# Side-chain chemistry at a nanobody interface with a BLUF domain protein

A surface made of both helices and loops poses a mixed chemical problem: a binder must cover nonpolar side chains without depriving nearby polar groups of hydrogen-bonding partners. The site examined here, on a BLUF domain-containing protein from Brevundimonas, was of this kind. Every structure and binding effect described was computed, not measured.

Target sequence: MTSPIERIVYRSDAVALSEGPIDVSGIVSTSVRNNAKRRVTGALALRDGTFVQVLEGDPEVLTALLETLEGDDRHRNVRVLARWPVQAQLFMGWAMALVDTRGLSAHHSKLLTQTGSGAQVTGVMIDLASARLGSMI

Starting nanobody sequence: EVQLVESGGGLVQPGGSLTLSCAASGFTFIRWFSAWYRQAPGKKRELVAGINIMGFTKYMDSVKGRFTISRDNAKNSVYLQMNSLRAEDTAVYYCATTYVRDYAPHDVWGQGTLVTVSS

Computed backbone of the complex, before any changes:
Amino acid sequence: MTSPIERIVYRSDAVALSEGPIDVSGIVSTSVRNNAKRRVTGALALRDGTFVQVLEGDPEVLTALLETLEGDDRHRNVRVLARWPVQAQLFMGWAMALVDTRGLSAHHSKLLTQTGSGAQVTGVMIDLASARLGSMI
Amino acid sequence: EVQLVESGGGLVQPGGSLTLSCAASGFTFIRWFSAWYRQAPGKKRELVAGINIMGFTKYMDSVKGRFTISRDNAKNSVYLQMNSLRAEDTAVYYCATTYVRDYAPHDVWGQGTLVTVSS
């Protein structure tokens, strides 16, 4: 169980909601609590109507979670960019880190929502999270 | 060039203790995740303990309560305190850290240090 860990990166299109940012706290909180019970970690970003998510955990758990996410009405057109074995959960401590995309450079935004590989999306998510957590380091 | 240098390995009796150290040199960067891995002969490398930028830790089940990972940012070092050592803990132990370069995560690894637990 602890040895075989995978990472999935996917994009999806947010379903039209009220004006302004989607209230992800309510959307994510139930999923986050359930992910913690299953030892899933990850990060979620919303930018320009596109959800971007990194998920890490046991491959069978991730497969089941992805099937659930594909049926969720809050988004559509789920596109898995990459799924690969990894040696560690990079987002440990976060069952779902909500990444703040405000002030994101045009280049990072393009990598995040359009052109980035799974590795590049993961790196952008780490950089964004670091800017909020490591500003004092 | 970033380098990780491990030290502290050696021969120890069952029930004994060792402290492994992993010092980074070359430059300062944001270390998102640092960890100790081990590889016994004929086995796959496995994560022993990890620590992230926020101080959250994770341990493999067999070492919980016996091993403690910690870091010292001023010394740019990560440590593994190993107590109550068992023969099954015999392995080469590797330090690794993950940081972002060129918009993607990269790992850097130490050379490894041998821990032998034997009577």

Residues are numbered sequentially along each chain. In the starting model, the nanobody's CDR1 and CDR2 loops met the target loop spanning Gln87 to Trp94 and an adjacent helix, while CDR3 lay against helical target residues between His107 and Asp127. A script chose the changes, all in the nanobody, and each variant was compared with its parent, the best design up to that point.

## Phe56 to Leu

Judged against the parent, the Phe56 to Leu variant had a far looser predicted hold on the target. The CDR2 ring had rested on target Gly93, whereas the variant could not be placed reliably. Glycine leaves the backbone exposed, and a flat ring may cover it better than a branched side chain.

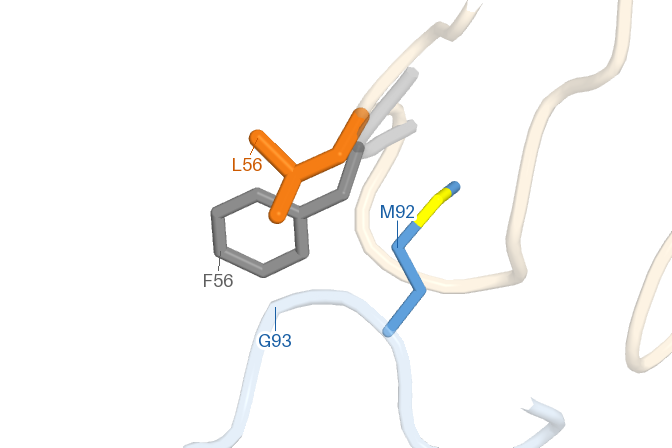
Phe56 to Leu beside target Met92 and Gly93, with the old side chain gray, the new one orange and target residues blue. These views use one predicted model apiece and draw its polar contacts as dashes; the description keeps to bonds found in a majority of the models.

## Asn52 to Gln, Thr57 to Lys and Val100 to Phe

Relative to the parent, the variant combining Asn52 to Gln, Thr57 to Lys and Val100 to Phe was predicted to bind far worse. Asn52 had hydrogen-bonded to the backbone of target Met92, a residue that Thr57 only grazed, and Val100 had fitted against target Gly123, Ile126 and Asp127. No dependable complex emerged. All three replacements were larger, suggesting crowding, but their effects could not be separated.

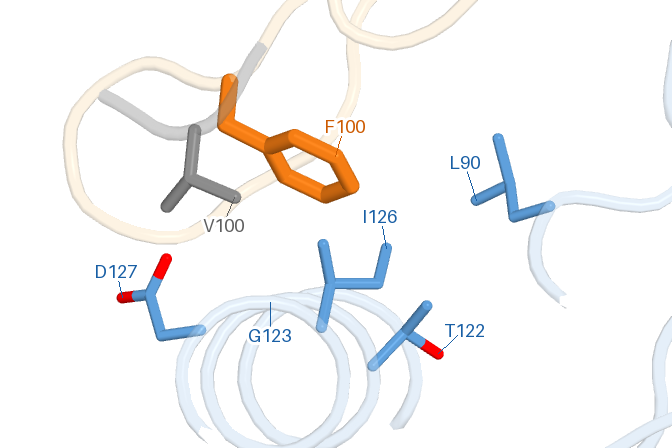
Val100 to Phe beside target Gly123, Ile126 and Asp127.

## Trp32 to Ala

With Trp32 changed to Ala, the modelled interaction was undermined. This CDR1 tryptophan had bridged loop and helix, contacting target Leu90, Phe91, Trp94, Ile126, Ala129 and Ser130 and hydrogen-bonding to the Leu90 backbone. The variant's placement was uncertain, presumably because a methyl group could not fill that largely nonpolar space.

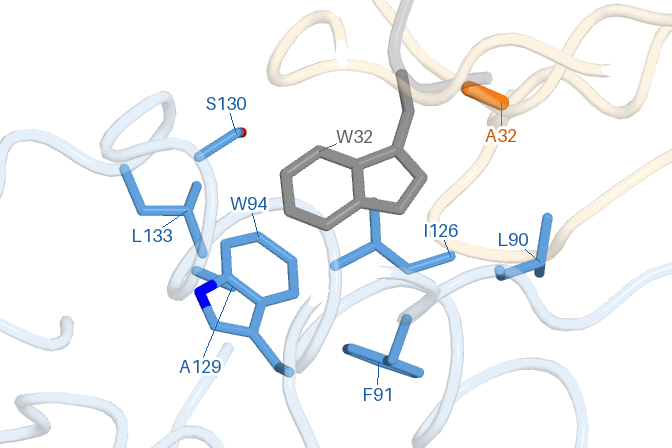
Trp32 to Ala among target Leu90, Phe91, Trp94 and Ile126.

## Trp32 to Phe

Against the target, the Trp32 to Phe variant was predicted to perform better than the parent. Phe32 gave up the hydrogen bond and the contact with target Ser130 but kept the nonpolar partners, while binder Ile53 now reached Ser130. A smaller aromatic ring apparently sufficed in this setting, and the change was carried forward.

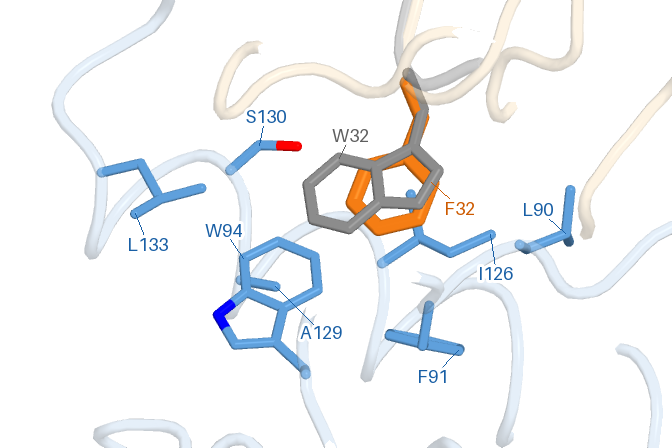
Trp32 to Phe among target Phe91, Trp94, Ile126 and Ser130.

## Phe32 to Leu

Changing Phe32 to Leu sent predicted binding sharply downward. The ring had touched target Leu90, Phe91, Trp94, Ile126 and Ala129, but leucine gave no well-defined complex. Together with the alanine result, this suggested that the position needed aromatic size or shape as well as hydrophobicity.

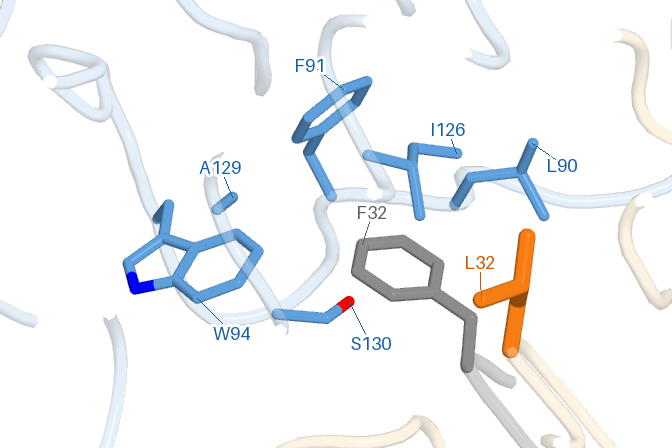
Phe32 to Leu among target Leu90, Phe91, Trp94 and Ile126.

## Pro105 to Val

Compared with the parent, the Pro105 to Val variant had a firmer predicted hold. In CDR3, proline had contacted target Ala119, Thr122 and Ile126. Valine kept the first two and formed a backbone-to-backbone hydrogen bond with Ala119. Proline lacks an amide hydrogen, so supplying one plausibly explained the gain.

Elsewhere, binder Ala104 reached target Gln120, and Phe32 exchanged its contacts with target Leu90, Phe91 and Trp94 for one with Asp127. Val105 joined Phe32 in the new parent.

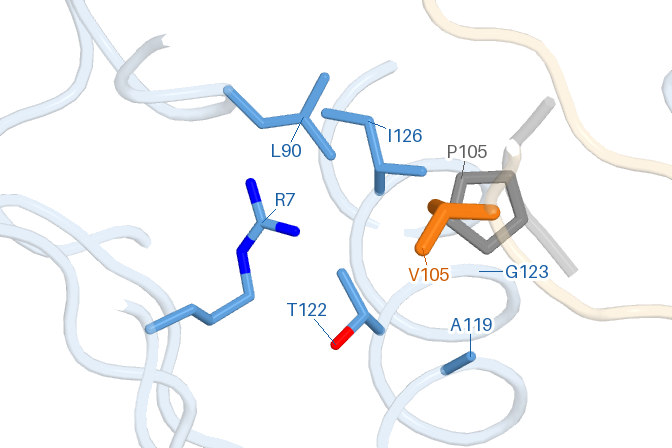
Pro105 to Val beside target Ala119, Thr122 and Ile126.

## Tyr99 to Phe, Ala104 to Leu and Val105 to Pro

With Tyr99 to Phe, Ala104 to Leu and Val105 to Pro, the nanobody was expected to bind worse than its parent. Position 99 had no persistent target contact in either form, and Leu104 touched target Ala119 and Gln120 as alanine had. Pro105 lost the hydrogen bond and only brushed the helix.

Binder Phe32 returned from target Asp127 to its earlier loop partners, while Phe56 lost target Met92. The missing hydrogen bond was a plausible contributor, although this variant did not isolate it.

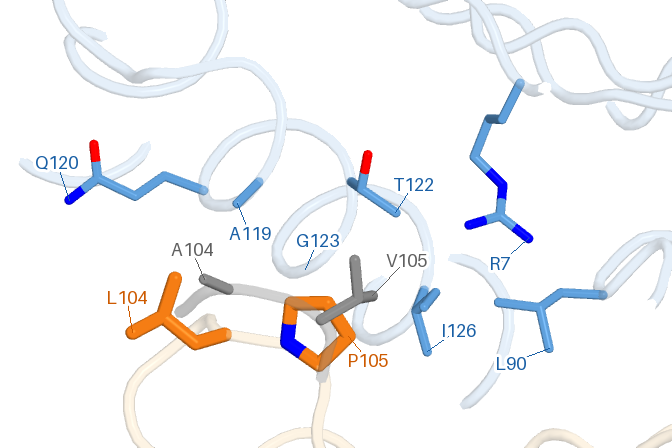
Val105 to Pro and Ala104 to Leu beside target Ala119, Gln120 and Thr122.

## Phe32 to Trp

Changing Phe32 back to Trp severely undermined the computed interaction. In the parent, Phe32 lay against target Ile126 and Asp127; with tryptophan, no trustworthy arrangement was found. The starting design had accommodated this residue, so its fit may have depended on the surrounding sequence.

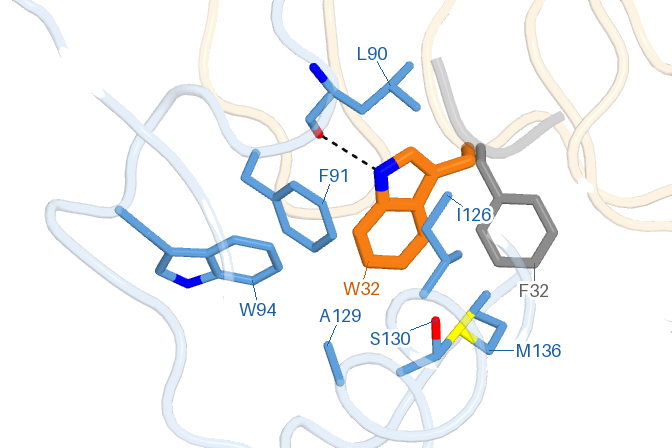
Phe32 to Trp near target Leu90, Trp94 and Ile126.

## Asn52 to Ile, Tyr103 to Asp and Val105 to Gln

The variant carrying Asn52 to Ile, Tyr103 to Asp and Val105 to Gln performed far worse than the parent in the predictions. Its position on the target was unresolved. Isoleucine could not reproduce asparagine's hydrogen bond to target Met92. Aspartate lacked the phenol ring that had covered target His107, His108 and Leu111 and hydrogen-bonded to His107. Glutamine replaced a compact nonpolar group beside target Ala119 and Thr122. Any of these could have contributed.

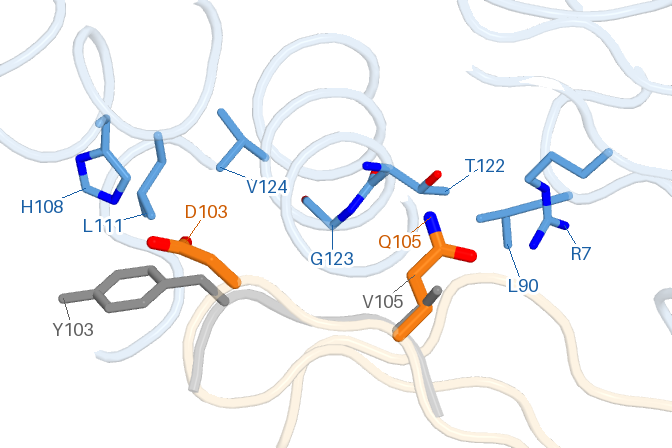
Tyr103 to Asp and Val105 to Gln, laid onto the parent's pose, near target His108, Leu111 and Thr122.

## Asp107 to Leu

For Asp107 to Leu, the direction of predicted binding was steeply downward. This CDR3 aspartate had rested against target Gln87, and the variant could not be docked convincingly. That modest contact did not explain so large an effect.

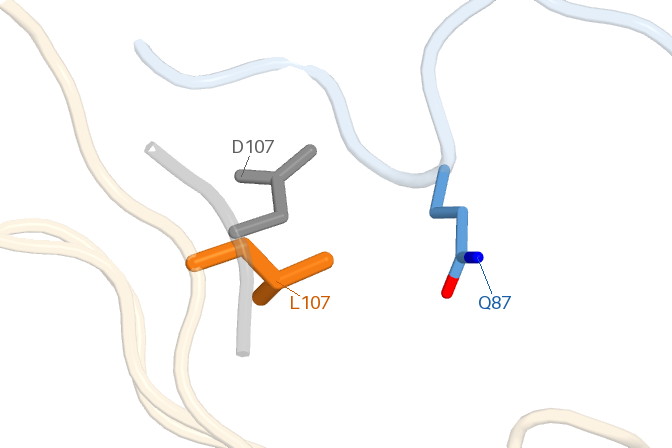
Binder Asp107 to Leu beside target Gln87.

## Tyr103 to Gln

Judged against the parent, the Tyr103 to Gln variant's modelled hold was much looser. Tyrosine had engaged target His107, His108 and Leu111, whereas glutamine yielded no settled binding mode. Since glutamine can also form hydrogen bonds, the broad ring was probably an important part of what was lost.

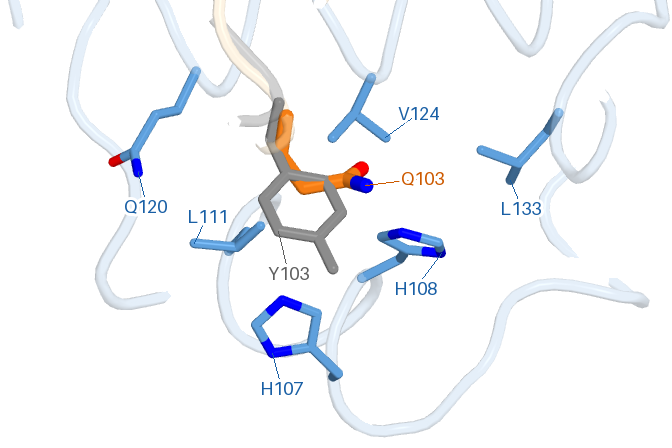
Tyr103 to Gln beside target His107, His108 and Leu111.

## Ile53 to Phe, Met54 to Phe and Ala104 to Ile

Relative to the parent, Ile53 to Phe, Met54 to Phe and Ala104 to Ile together gave far worse predicted binding. Ile53 and Met54 had both touched target Ser130, Met54 had also reached Trp94, and Ala104 had adjoined target Ala119 and Gln120. The variant lacked a credible placement. Added bulk may have obstructed the fit, but no single change could be blamed.

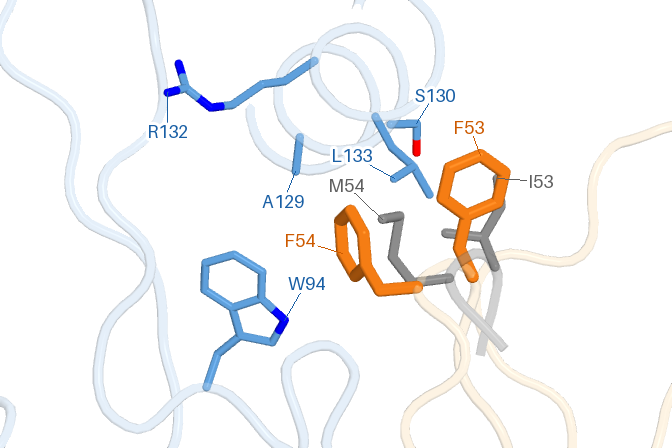
Met54 to Phe and Ile53 to Phe near target Trp94, Ser130 and Leu133.

## Phe56 to Asn

Owing to Phe56 to Asn, the predicted interaction was greatly weakened. Phenylalanine had lain against target Met92 and Gly93, which asparagine merely skimmed. As with leucine earlier, a smaller, nonaromatic group seemed unable to cover this stretch of loop.

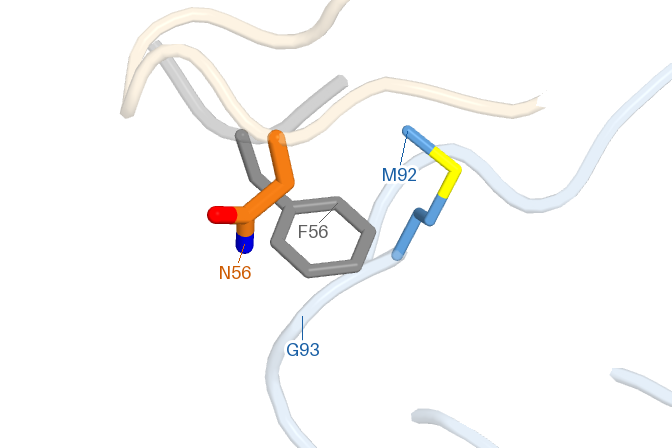
Phe56 to Asn beside target Met92 and Gly93.

## Ile30 to Asn, Phe32 to Trp and Asp107 to Leu

Against the target, the variant combining Ile30 to Asn, Phe32 to Trp and Asp107 to Leu was predicted to outperform the parent. In CDR1, Ile30 had contacted target Arg132, whereas Asn30 lightly touched Ile126 and Ser130. Phe32 had met only target Ile126 and Asp127, but Trp32 hydrogen-bonded to the Leu90 backbone and lay among Phe91, Trp94, Ile126, Ala129 and Ser130. Leu107 replaced aspartate's contact with target Gln87 by glancing ones with Gln87, Ala88 and Leu90. Binder Phe33, Asn52 and Ile53 gained target Leu90, Trp94 and Leu133, respectively.

All three changes were carried forward. Two had each been strongly unfavorable alone in the same parent, so their effects appeared interdependent. Asn30 may have let CDR1 accommodate tryptophan, but it was never tested separately.

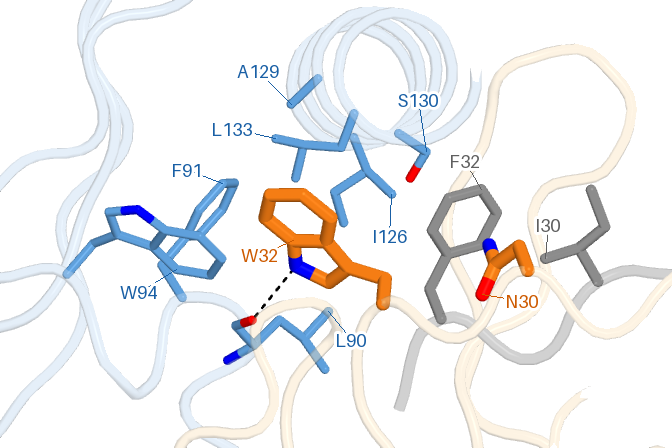
Phe32 to Trp and Ile30 to Asn near target Leu90, Trp94, Ile126 and Ser130.

## Ile51 to Leu, Ile53 to Leu and Thr98 to Glu

Ile51 to Leu, Ile53 to Leu and Thr98 to Glu together moved computed binding far downward. Ile51 had scarcely reached target Met92, Ile53 had contacted target Ser130 and Leu133, and Thr98 had adjoined target Leu90. The variant's geometry was indeterminate. A charge beside leucine could have been costly, as could the altered branching in CDR2.

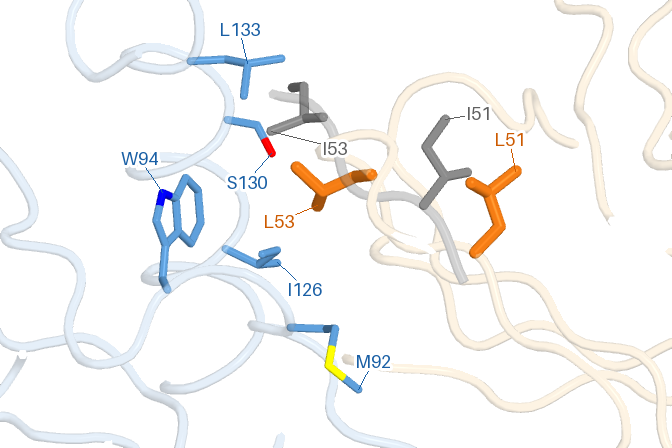
Ile53 to Leu and Ile51 to Leu near target Met92, Ser130 and Leu133.

## Arg31 to Gln

Compared with the parent, the Arg31 to Gln variant had a far looser predicted hold. No reliable complex was obtained, although Arg31, in CDR1, had made no lasting contact with the target. The contacts therefore left this result unexplained.

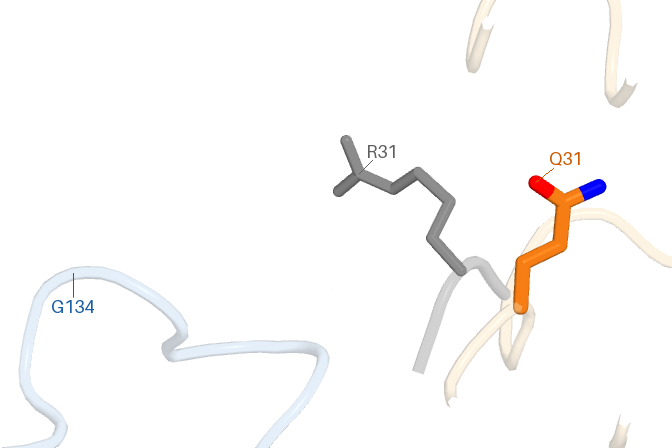
Arg31 to Gln shown with target Gly134.

## Phe33 to Tyr

The Phe33 to Tyr variant was expected to bind far worse than the parent. This CDR1 ring had nestled against target Ala88, Leu90 and Met92, and with tyrosine the nanobody could not be positioned with confidence. The added hydroxyl may have lacked room or a polar partner among these nonpolar side chains.

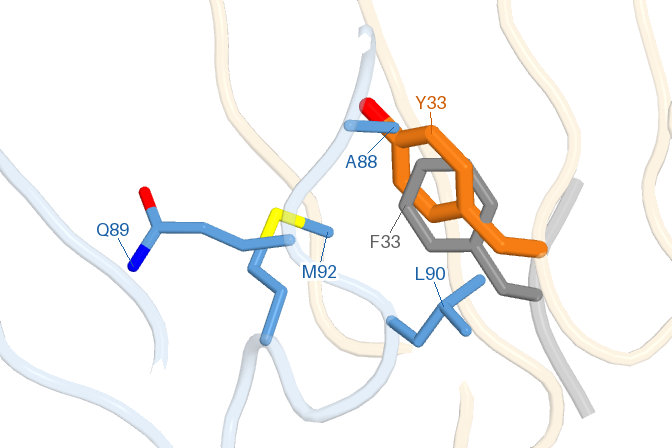
Phe33 to Tyr beside target Ala88, Leu90 and Met92.

## Phe33 to Ile, Ile53 to Asn and Tyr103 to Phe

With Phe33 to Ile, Ile53 to Asn and Tyr103 to Phe, the modelled interaction was severely undermined. The changes removed the ring beside target Ala88, Leu90 and Met92, made the neighbor of target Ser130 and Leu133 polar, and deleted the hydroxyl available to target His107. No clear binding geometry remained, and the loss could not be apportioned among them.

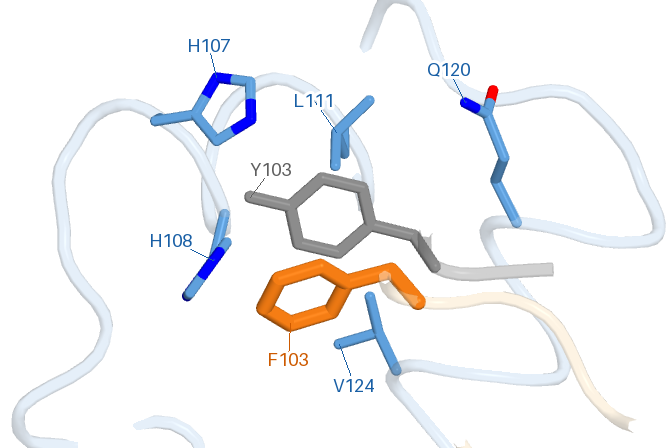
Tyr103 to Phe among target His107, His108, Leu111, Gln120 and Val124.

## The resulting design and the preferences of the site

The best design differed from the start by Ile30 to Asn, Pro105 to Val and Asp107 to Leu, with position 32 back at tryptophan. It was predicted to bind far better than the starting nanobody, and its interface was modelled with confidence.

Final sequence: EVQLVESGGGLVQPGGSLTLSCAASGFTFNRWFSAWYRQAPGKKRELVAGINIMGFTKYMDSVKGRFTISRDNAKNSVYLQMNSLRAEDTAVYYCATTYVRDYAVHLVWGQGTLVTVSS

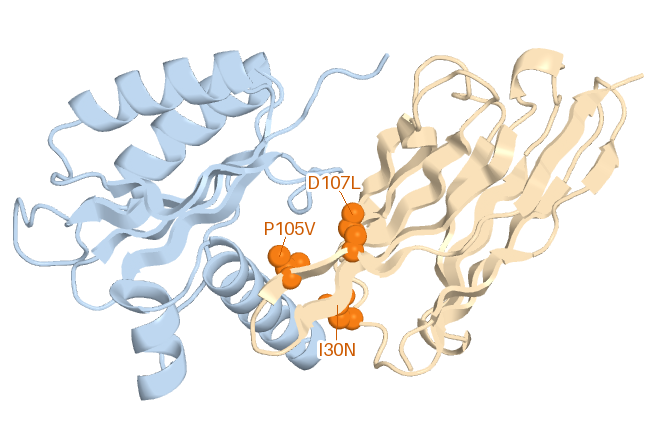
The whole final complex, with the target pale blue, the binder pale orange and side chains that differ from the start as orange spheres.

Along the target loop, the predictions favored aromatic cover combined with hydrogen bonds to the backbone. Binder Phe33 lay over target Leu90 and Met92, and Phe56 over Met92 and Gly93, while binder Asn52 and framework Tyr37 bonded to the backbones of Met92 and Gln87, respectively. Between loop and helix, binder position 32 called for an aromatic ring: phenylalanine was preferred in single changes, and tryptophan prevailed only alongside Asn30 and Leu107.

On the helices, the predictions favored binder Tyr103 against target His107, His108 and Leu111, and valine at 105, with its backbone free to bond to target Ala119. The nonpolar binder residues Ile53, Met54, Val100 and Ala104 completed this surface, although they were varied only in combinations.

The predictions disfavored nonaromatic replacements at binder positions 32, 56 and 103, a hydroxyl on the ring at 33, proline at 105 and glutamine at 31. Combinations that added bulk or negative charge at existing contacts also fared poorly, with no single cause established. Because changes disfavored alone could be favored together, each preference is best applied in the sequence context where it was seen.